Client: The target is a bacterial ubiquitin Mut7-C domain-containing protein, and I have an 80-residue minibinder. What chemical problem does the site pose?

Target: MINVTVKLSADLRRYRPALKIDESLPLSVPEETTLLELLSGILQIPAHAIAIPIVNGVKCKLNQKLAEGDQVAFWPPMAGG

Starting binder: SGEEELSEEERERFERLLDEAFDIINRIPDFKEAYREMVKLFYEANKKNLGKMSLKEYEKSKGPYFDSFIRDVLEARAAQ

In silico complex, binder last:
Amino acid sequence: MINVTVKLSADLRRYRPALKIDESLPLSVPEETTLLELLSGILQIPAHAIAIPIVNGVKCKLNQKLAEGDQVAFWPPMAGG
Amino acid sequence: SGEEELSEEERERFERLLDEAFDIINRIPDFKEAYREMVKLFYEANKKNLGKMSLKEYEKSKGPYFDSFIRDVLEARAAQ
């Protein structure tokens, strides 16, 4: 198991209504878990609901594996663009 | 067919804007300066769809999203 934190930004908080604005969600996940498995498998958020997966402040692809201590953020498509 | 192609073209355009957005964050260490460049980038990219809206009006409407986005990226980087 590895420990990561997840931030759901903007409208994505609707998938976790108990989270407050700016609250991070600490999770323990299996080793070798990908961003896609975290998003759709563990968090149960459809992949089409996000546009920007970010790990440690870097734009990433959904097939990237998580590492211990990763700071994960998911952003929906931004207005205006 | 329009259904299968619509999201791909929009996604490619958005990905290019995101690349420029991250370039701004990477090149400009001062938060207020990066924020203003970010607002300007997206204003110019969407100007045709904004009618007569000025940059100042756009910033008032959309600035909070860009502020939060930059802060989120920088906070995550600082936590490494």
């Amino acid at each position: 198991m590895i420990n990561v934190t997840v931030k759901l930004s903007a409208d994505l908080r609707r998938y976790r209504p108990a989270l407050k604005i700016d609250e991070s969600l600490p999770l323990s996940v299996p080793e070798e878990t990908t961003l896609l498995e975290l998003l759709s498998g563990i968090l149960q958020i459809p992949a089409h609901a996000i546009a920007i997966p970010i790990v440690n402040g870097v734009k990433c692809k959904l097939n990237q594996k998580l590492a211990e201590g990763d700071q994960v953020a998911f952003w929906p498509p931004m207005a205006g663009g | 067919s329009g259904e299968e192609e619509l999201s791909e073209e929009e996604r490619e355009r958005f990905e290019r804007l995101l690349d420029e957005a991250f370039d701004i964050i990477n090149r400009i260490p001062d938060f207020k300066e990066a924020y203003r460049e970010m607002v300007k980038l997206f204003y110019e990219a969407n100007k045709k769809n904004l009618g007569k809206m000025s940059l100042k009006e756009y910033e008032k409407s959309k600035g909070p999203y860009f502020d939060s986005f930059i802060r989120d990226v920088l906070e995550a980087r600082a936590a490494q």

Consultant: It mixes greasy side chains, including I52, I54, W75 and M78, with charged ones such as K7 and K59. Covering the former sheds water favorably, but burying a charge without a partner is costly. Every structure here is computed rather than measured, as is every verdict on whether binding rises, falls or holds.

Client: I'm considering F to N at position 69 and R to N at position 77. Worth it?

Consultant: Probably not; binding is predicted to fall sharply. Both sit in helix 3, where F69 covers the target's I52, I54 and W75, and R77 hydrogen-bonds to its G57 backbone. The mutant has no reliable pose, perhaps because small, polar asparagine replaces neither function.

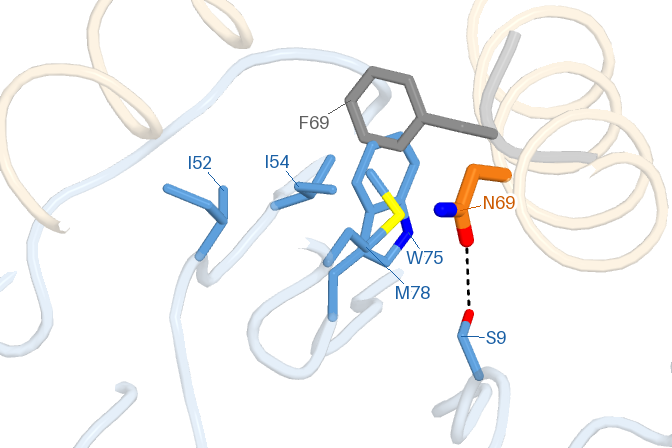
F to N at position 69 near target I52, I54 and W75, with old side chains gray, new ones orange and target residues blue. Throughout, dashed lines are the polar contacts of just the one model drawn; the description keeps to bonds found in a majority of the models.

Client: Is binding lower or higher after K to F at position 62 and F to M at position 69?

Consultant: Higher, by prediction, so this becomes the parent sequence. In helix 3, K62 only grazes the target's A79, whereas phenylalanine lies against its M78, a natural hydrophobic partner. M69 keeps only W75 of the old ring's contacts. Either edit could be responsible.

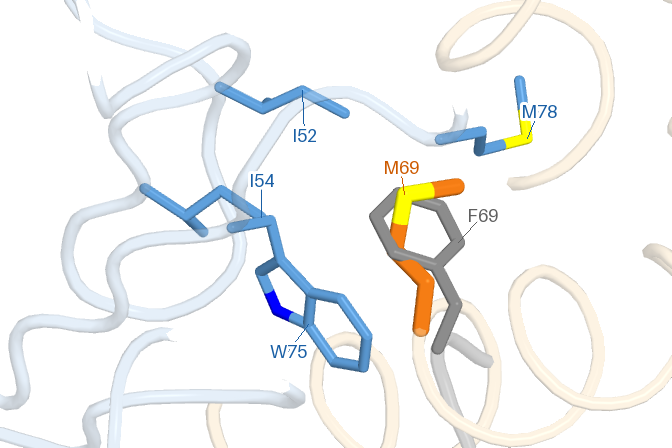
F to M at position 69, with target I52, I54, W75 and M78.

Client: Would D to F at position 72 and V to I at position 73 be a step backward?

Consultant: No, a large predicted step forward, and the new parent sequence. Position 72 trades a salt bridge to the target's K7 for a ring against its K7, Q71, V72 and A73. Neighboring isoleucine reaches beyond target G57 to I54 and W75. The pose shifts, bringing binder F14 onto W75 too. Broader nonpolar coverage plausibly outweighs the lost charge pairing.

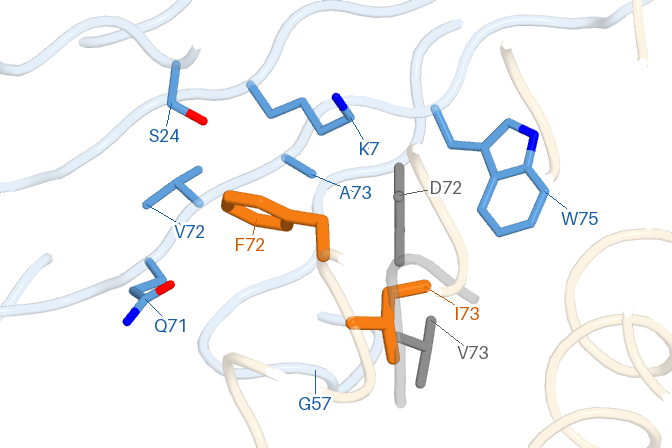
D to F at position 72 and V to I at position 73, with target K7, G57, Q71, V72, A73 and W75.

Client: Up, down or flat: D to E at position 19 with Y to W at position 65?

Consultant: Far down, as modelled. In helix 1, glutamate keeps the charge but loses aspartate's salt bridge to the target's K59. In helix 3, tryptophan gains target S9 but loses M78 and tyrosine's hydrogen bond to R13. Similar chemistry apparently cannot guarantee similar fit.

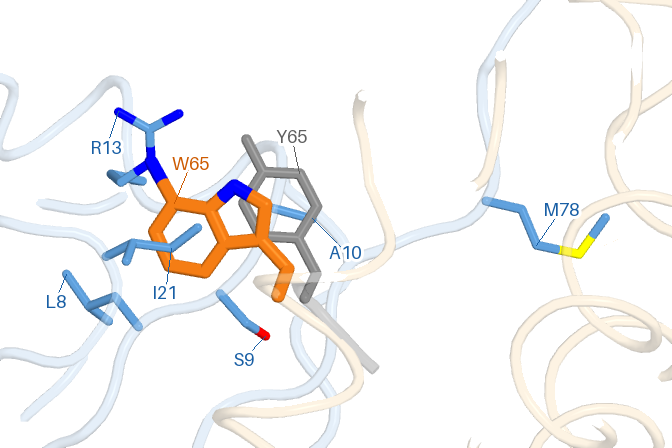
Y to W at position 65, with target S9, A10, R13, I21 and M78.

Client: Is E to T at position 5 with D to L at position 19 worthwhile?

Consultant: Probably not; a steep loss is expected. Loop residue E5 touches the target's H48, and threonine lets go. Leucine still meets target K59 but cannot pair with its charge. Both replacements at 19 lose that bridge, suggesting it matters, though neither comes alone.

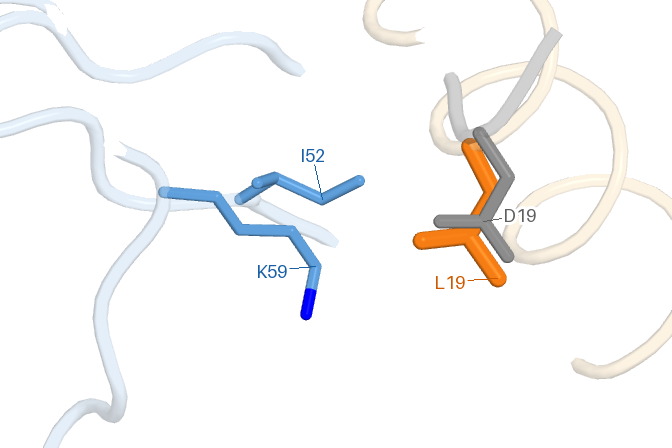
D to L at position 19 near target I52 and K59, with the old binder laid onto the new pose.

Client: Does binding end up lower or higher with L to K at position 50 and M to F at position 69?

Consultant: Lower, the prediction says. In helix 2, leucine scarcely reaches the target's A79, while lysine hydrogen-bonds to its G81 backbone. Phenylalanine at 69 swaps target A73 for I54, and binder F14 and F22 lose W75. The rigid ring may displace its neighbors in this pose.

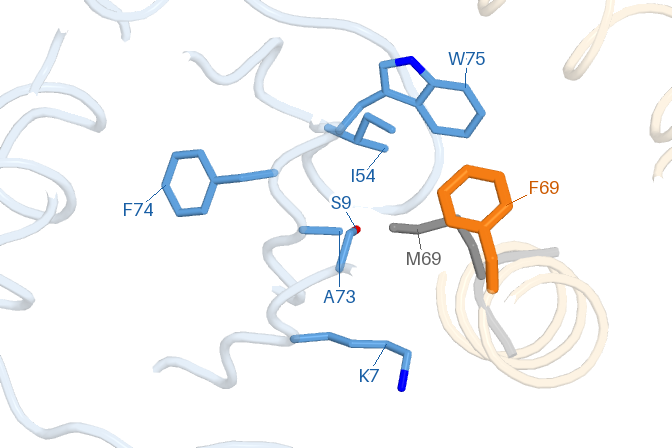
M to F at position 69, with target I54, A73 and W75.

Client: Would F to W at position 22 and A to T at position 76 set us back?

Consultant: Yes, predicted binding worsens greatly. Helix 1's F22 touches the target's I54, K59 and W75; the bulkier tryptophan exchanges W75 for V58. Threonine, in helix 3, adds a hydrogen bond to the target's G57 backbone, but binder R71 loses its salt bridge to target D22. The new bond seems poor compensation.

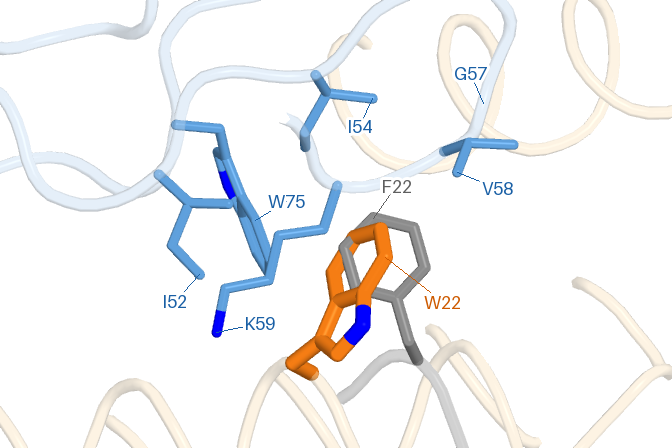
F to W at position 22, with target I54, V58, K59 and W75.

Client: Up, down or flat after L to Y at position 6 and L to V at position 18?

Consultant: Up, computationally, and both edits enter the parent sequence. Loop residue L6 merely brushes the target's P77, whereas tyrosine's broad ring rests on its I50. In helix 1, valine preserves leucine's contacts with target I52 and W75, and binder E15 regains a salt bridge to target K59. Either gain could help.

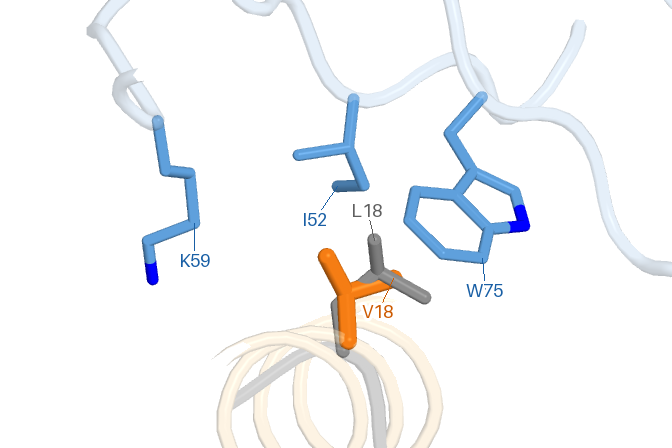
L to V at position 18, with target I52, K59 and W75.

Client: How about E to G at position 4 and Y to L at position 65?

Consultant: Probably not worth it; binding is predicted to drop heavily. Glycine removes a marginal loop contact with the target's H48. Leucine retains target A10 and M78 but gives up R13 and I21, presumably lacking tyrosine's reach. Binder R11 also loses its hydrogen bond to the H48 backbone.

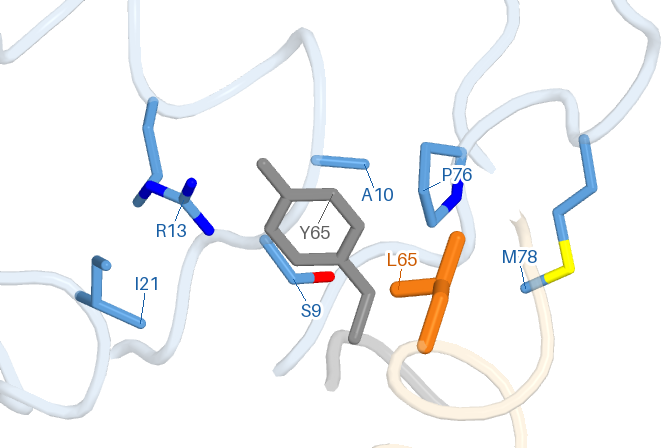
Y to L at position 65, with target A10, R13, I21 and M78.

Client: Lower or higher if Y to L at position 65 comes with F to M at position 22 instead?

Consultant: Lower, in the model. Leucine again misses the target's R13 and I21, and methionine holds I54 but releases K59 and W75. The shared edit casts suspicion on leucine without isolating it.

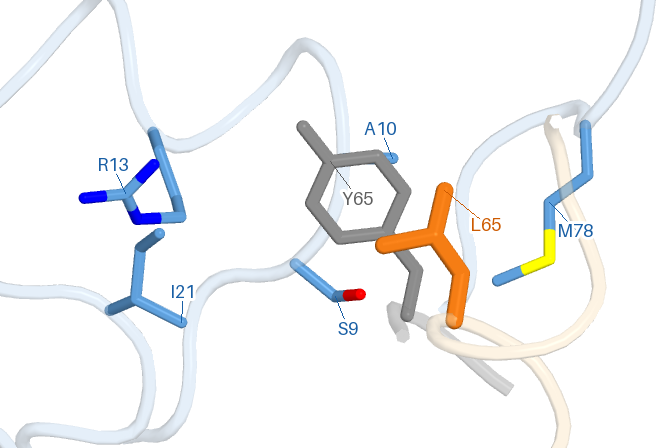
Y to L at position 65, beside target S9, A10, R13, I21 and M78.

Client: Are Y to M at position 6 and F to D at position 72 a step backward?

Consultant: Yes, a big one by prediction. Methionine leaves the target's I50. Aspartate restores the salt bridge to its K7 but abandons Q71, V72 and A73. The pose shifts, and binder R11 and F14 lose I50 too. The bridge appears unable to make up for the lost rings.

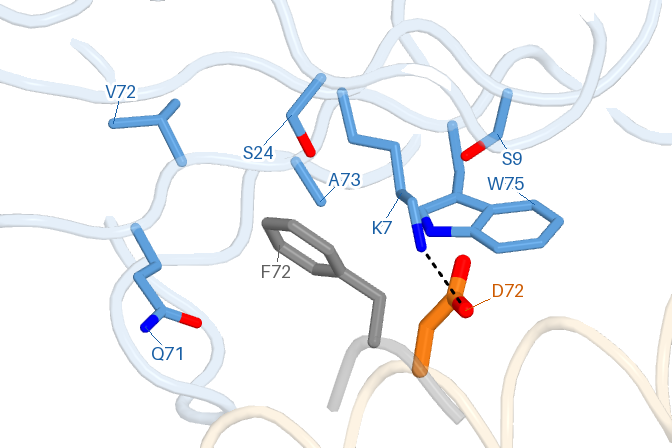
F to D at position 72, with target K7, Q71, V72, A73 and W75.

Client: Up, down or flat for V to I at position 18 and K to E at position 48?

Consultant: Up, as computed, giving a new parent sequence. Isoleucine keeps the target's I52 and W75, and its extra carbon may fill space toward K59, which it now touches. Position 48, in helix 2, has no lasting target contact either way, so contacts cannot explain any contribution from it.

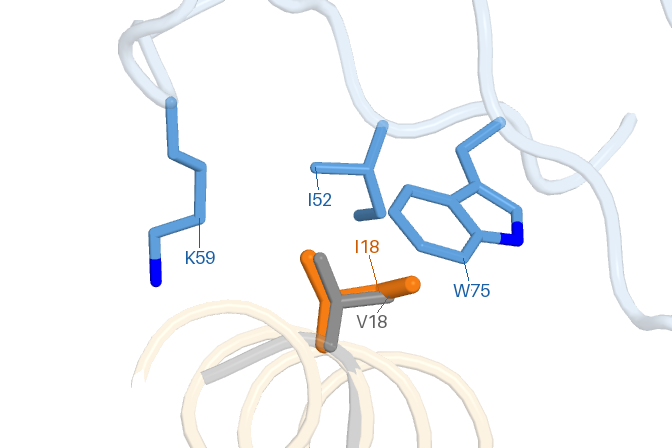
V to I at position 18, with target I52, K59 and W75.

Client: Is it worth trying F to H at position 14 and F to L at position 62?

Consultant: Not for binding; essentially no change is expected, so the parent sequence stays. In helix 1, histidine retains the target's I50, I52, P76 and P77, and replaces nonpolar contact with W75 by hydrogen bonds to the W75 and P76 backbone. Leucine keeps target M78. The new bonds may offset losses elsewhere, including binder E15's salt bridge.

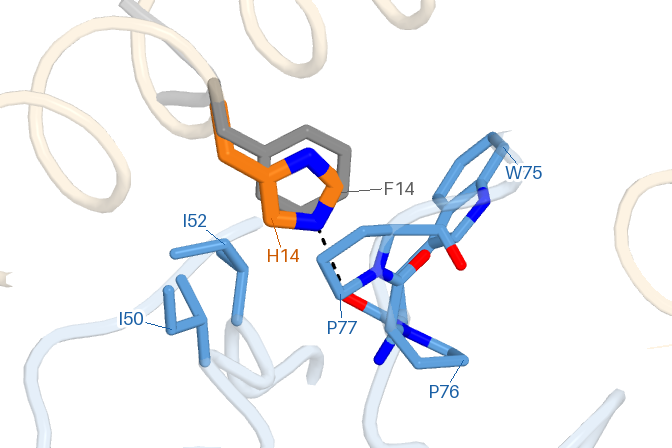
F to H at position 14, with target I50, I52, W75, P76 and P77.

Client: Is binding lower or higher after F to M at position 14 and I to V at position 73?

Consultant: Much lower, by prediction. Methionine keeps only the target's I50 and P77, perhaps because this spot suits a flat ring. The shorter valine retains target G57 but loses I54 and W75. Both edits withdraw from the hydrophobic patch.

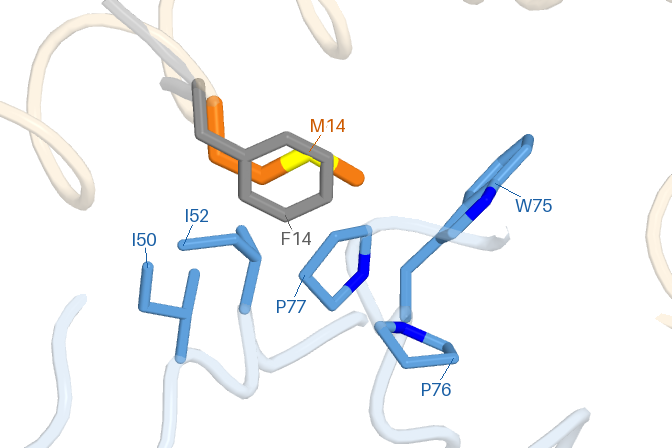
F to M at position 14, with target I50, I52, W75, P76 and P77.

Client: Would Y to H at position 65 and F to D at position 72 lose ground?

Consultant: Yes, modelled binding worsens considerably. Histidine keeps the target's A10, I21 and M78 but loses R13, hydrogen bond included, probably through shorter reach. Aspartate again pairs with target K7 while leaving Q71, V72 and A73 uncovered.

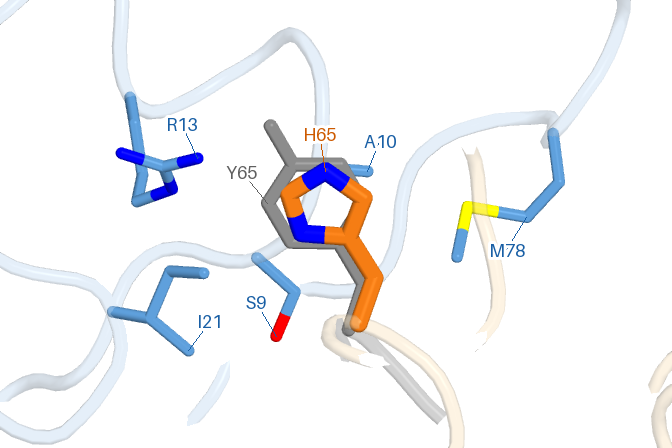
Y to H at position 65, with target A10, R13, I21 and M78.

Client: Up, down or flat: F to H at position 22 and Q to S at position 80?

Consultant: Down, in the prediction. Histidine hydrogen-bonds to the target's W75 but loses K59, while binder A21 and M38 come off W75. A polar ring may suit this greasy spot poorly. At the binder's tail, serine hardly reaches target N56, which glutamine touches.

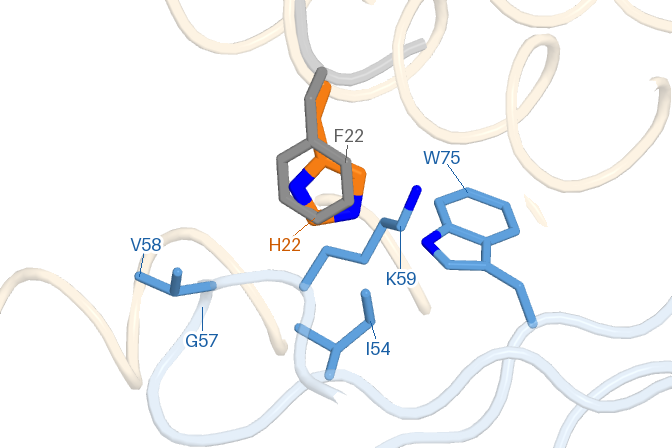
F to H at position 22, with target I54, K59 and W75.

Client: Which design is best overall?

Consultant: The parent sequence carrying Y6, I18, E48, F62, M69, F72 and I73, predicted to bind far better than the start, with a confidently modelled interface.

Final binder: SGEEEYSEEERERFERLIDEAFDIINRIPDFKEAYREMVKLFYEANKENLGKMSLKEYEKSFGPYFDSMIRFILEARAAQ

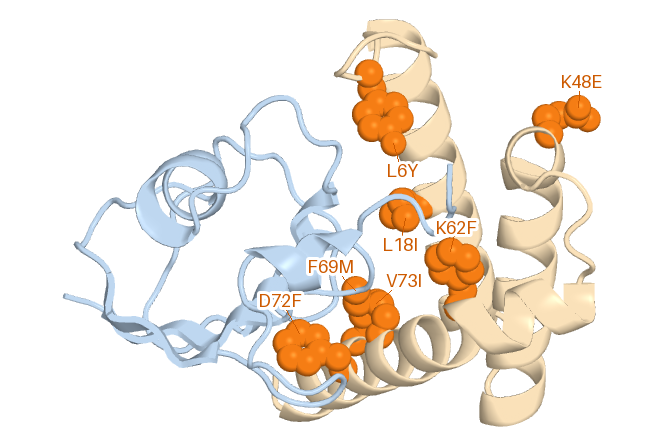
The final complex, target pale blue and binder pale orange, with side chains that differ from the start as orange spheres.

Client: What does this target want from a binder?

Consultant: With the caveat that every edit comes paired, the predictions favor a hydrophobic cluster around the target's I52, I54 and W75. The binder supplies it with a ring at 14, phenylalanine at 22, isoleucines at 18 and 73, and flexible methionine at 69. Binder F72 covers the target's Q71 to A73, Y6 meets its I50, and a nonpolar residue at 62 meets its M78. Around the edge, they favor binder Y65 hydrogen-bonding to target R13, and binder E15 and D19 pairing with target K59.

They argue against aspartate at 72, asparagine or a restored phenylalanine at 69, shortening 73, and replacing D19, F22 or Y65, even with similar residues. A new hydrogen bond or salt bridge is generally not favored when it costs nonpolar coverage.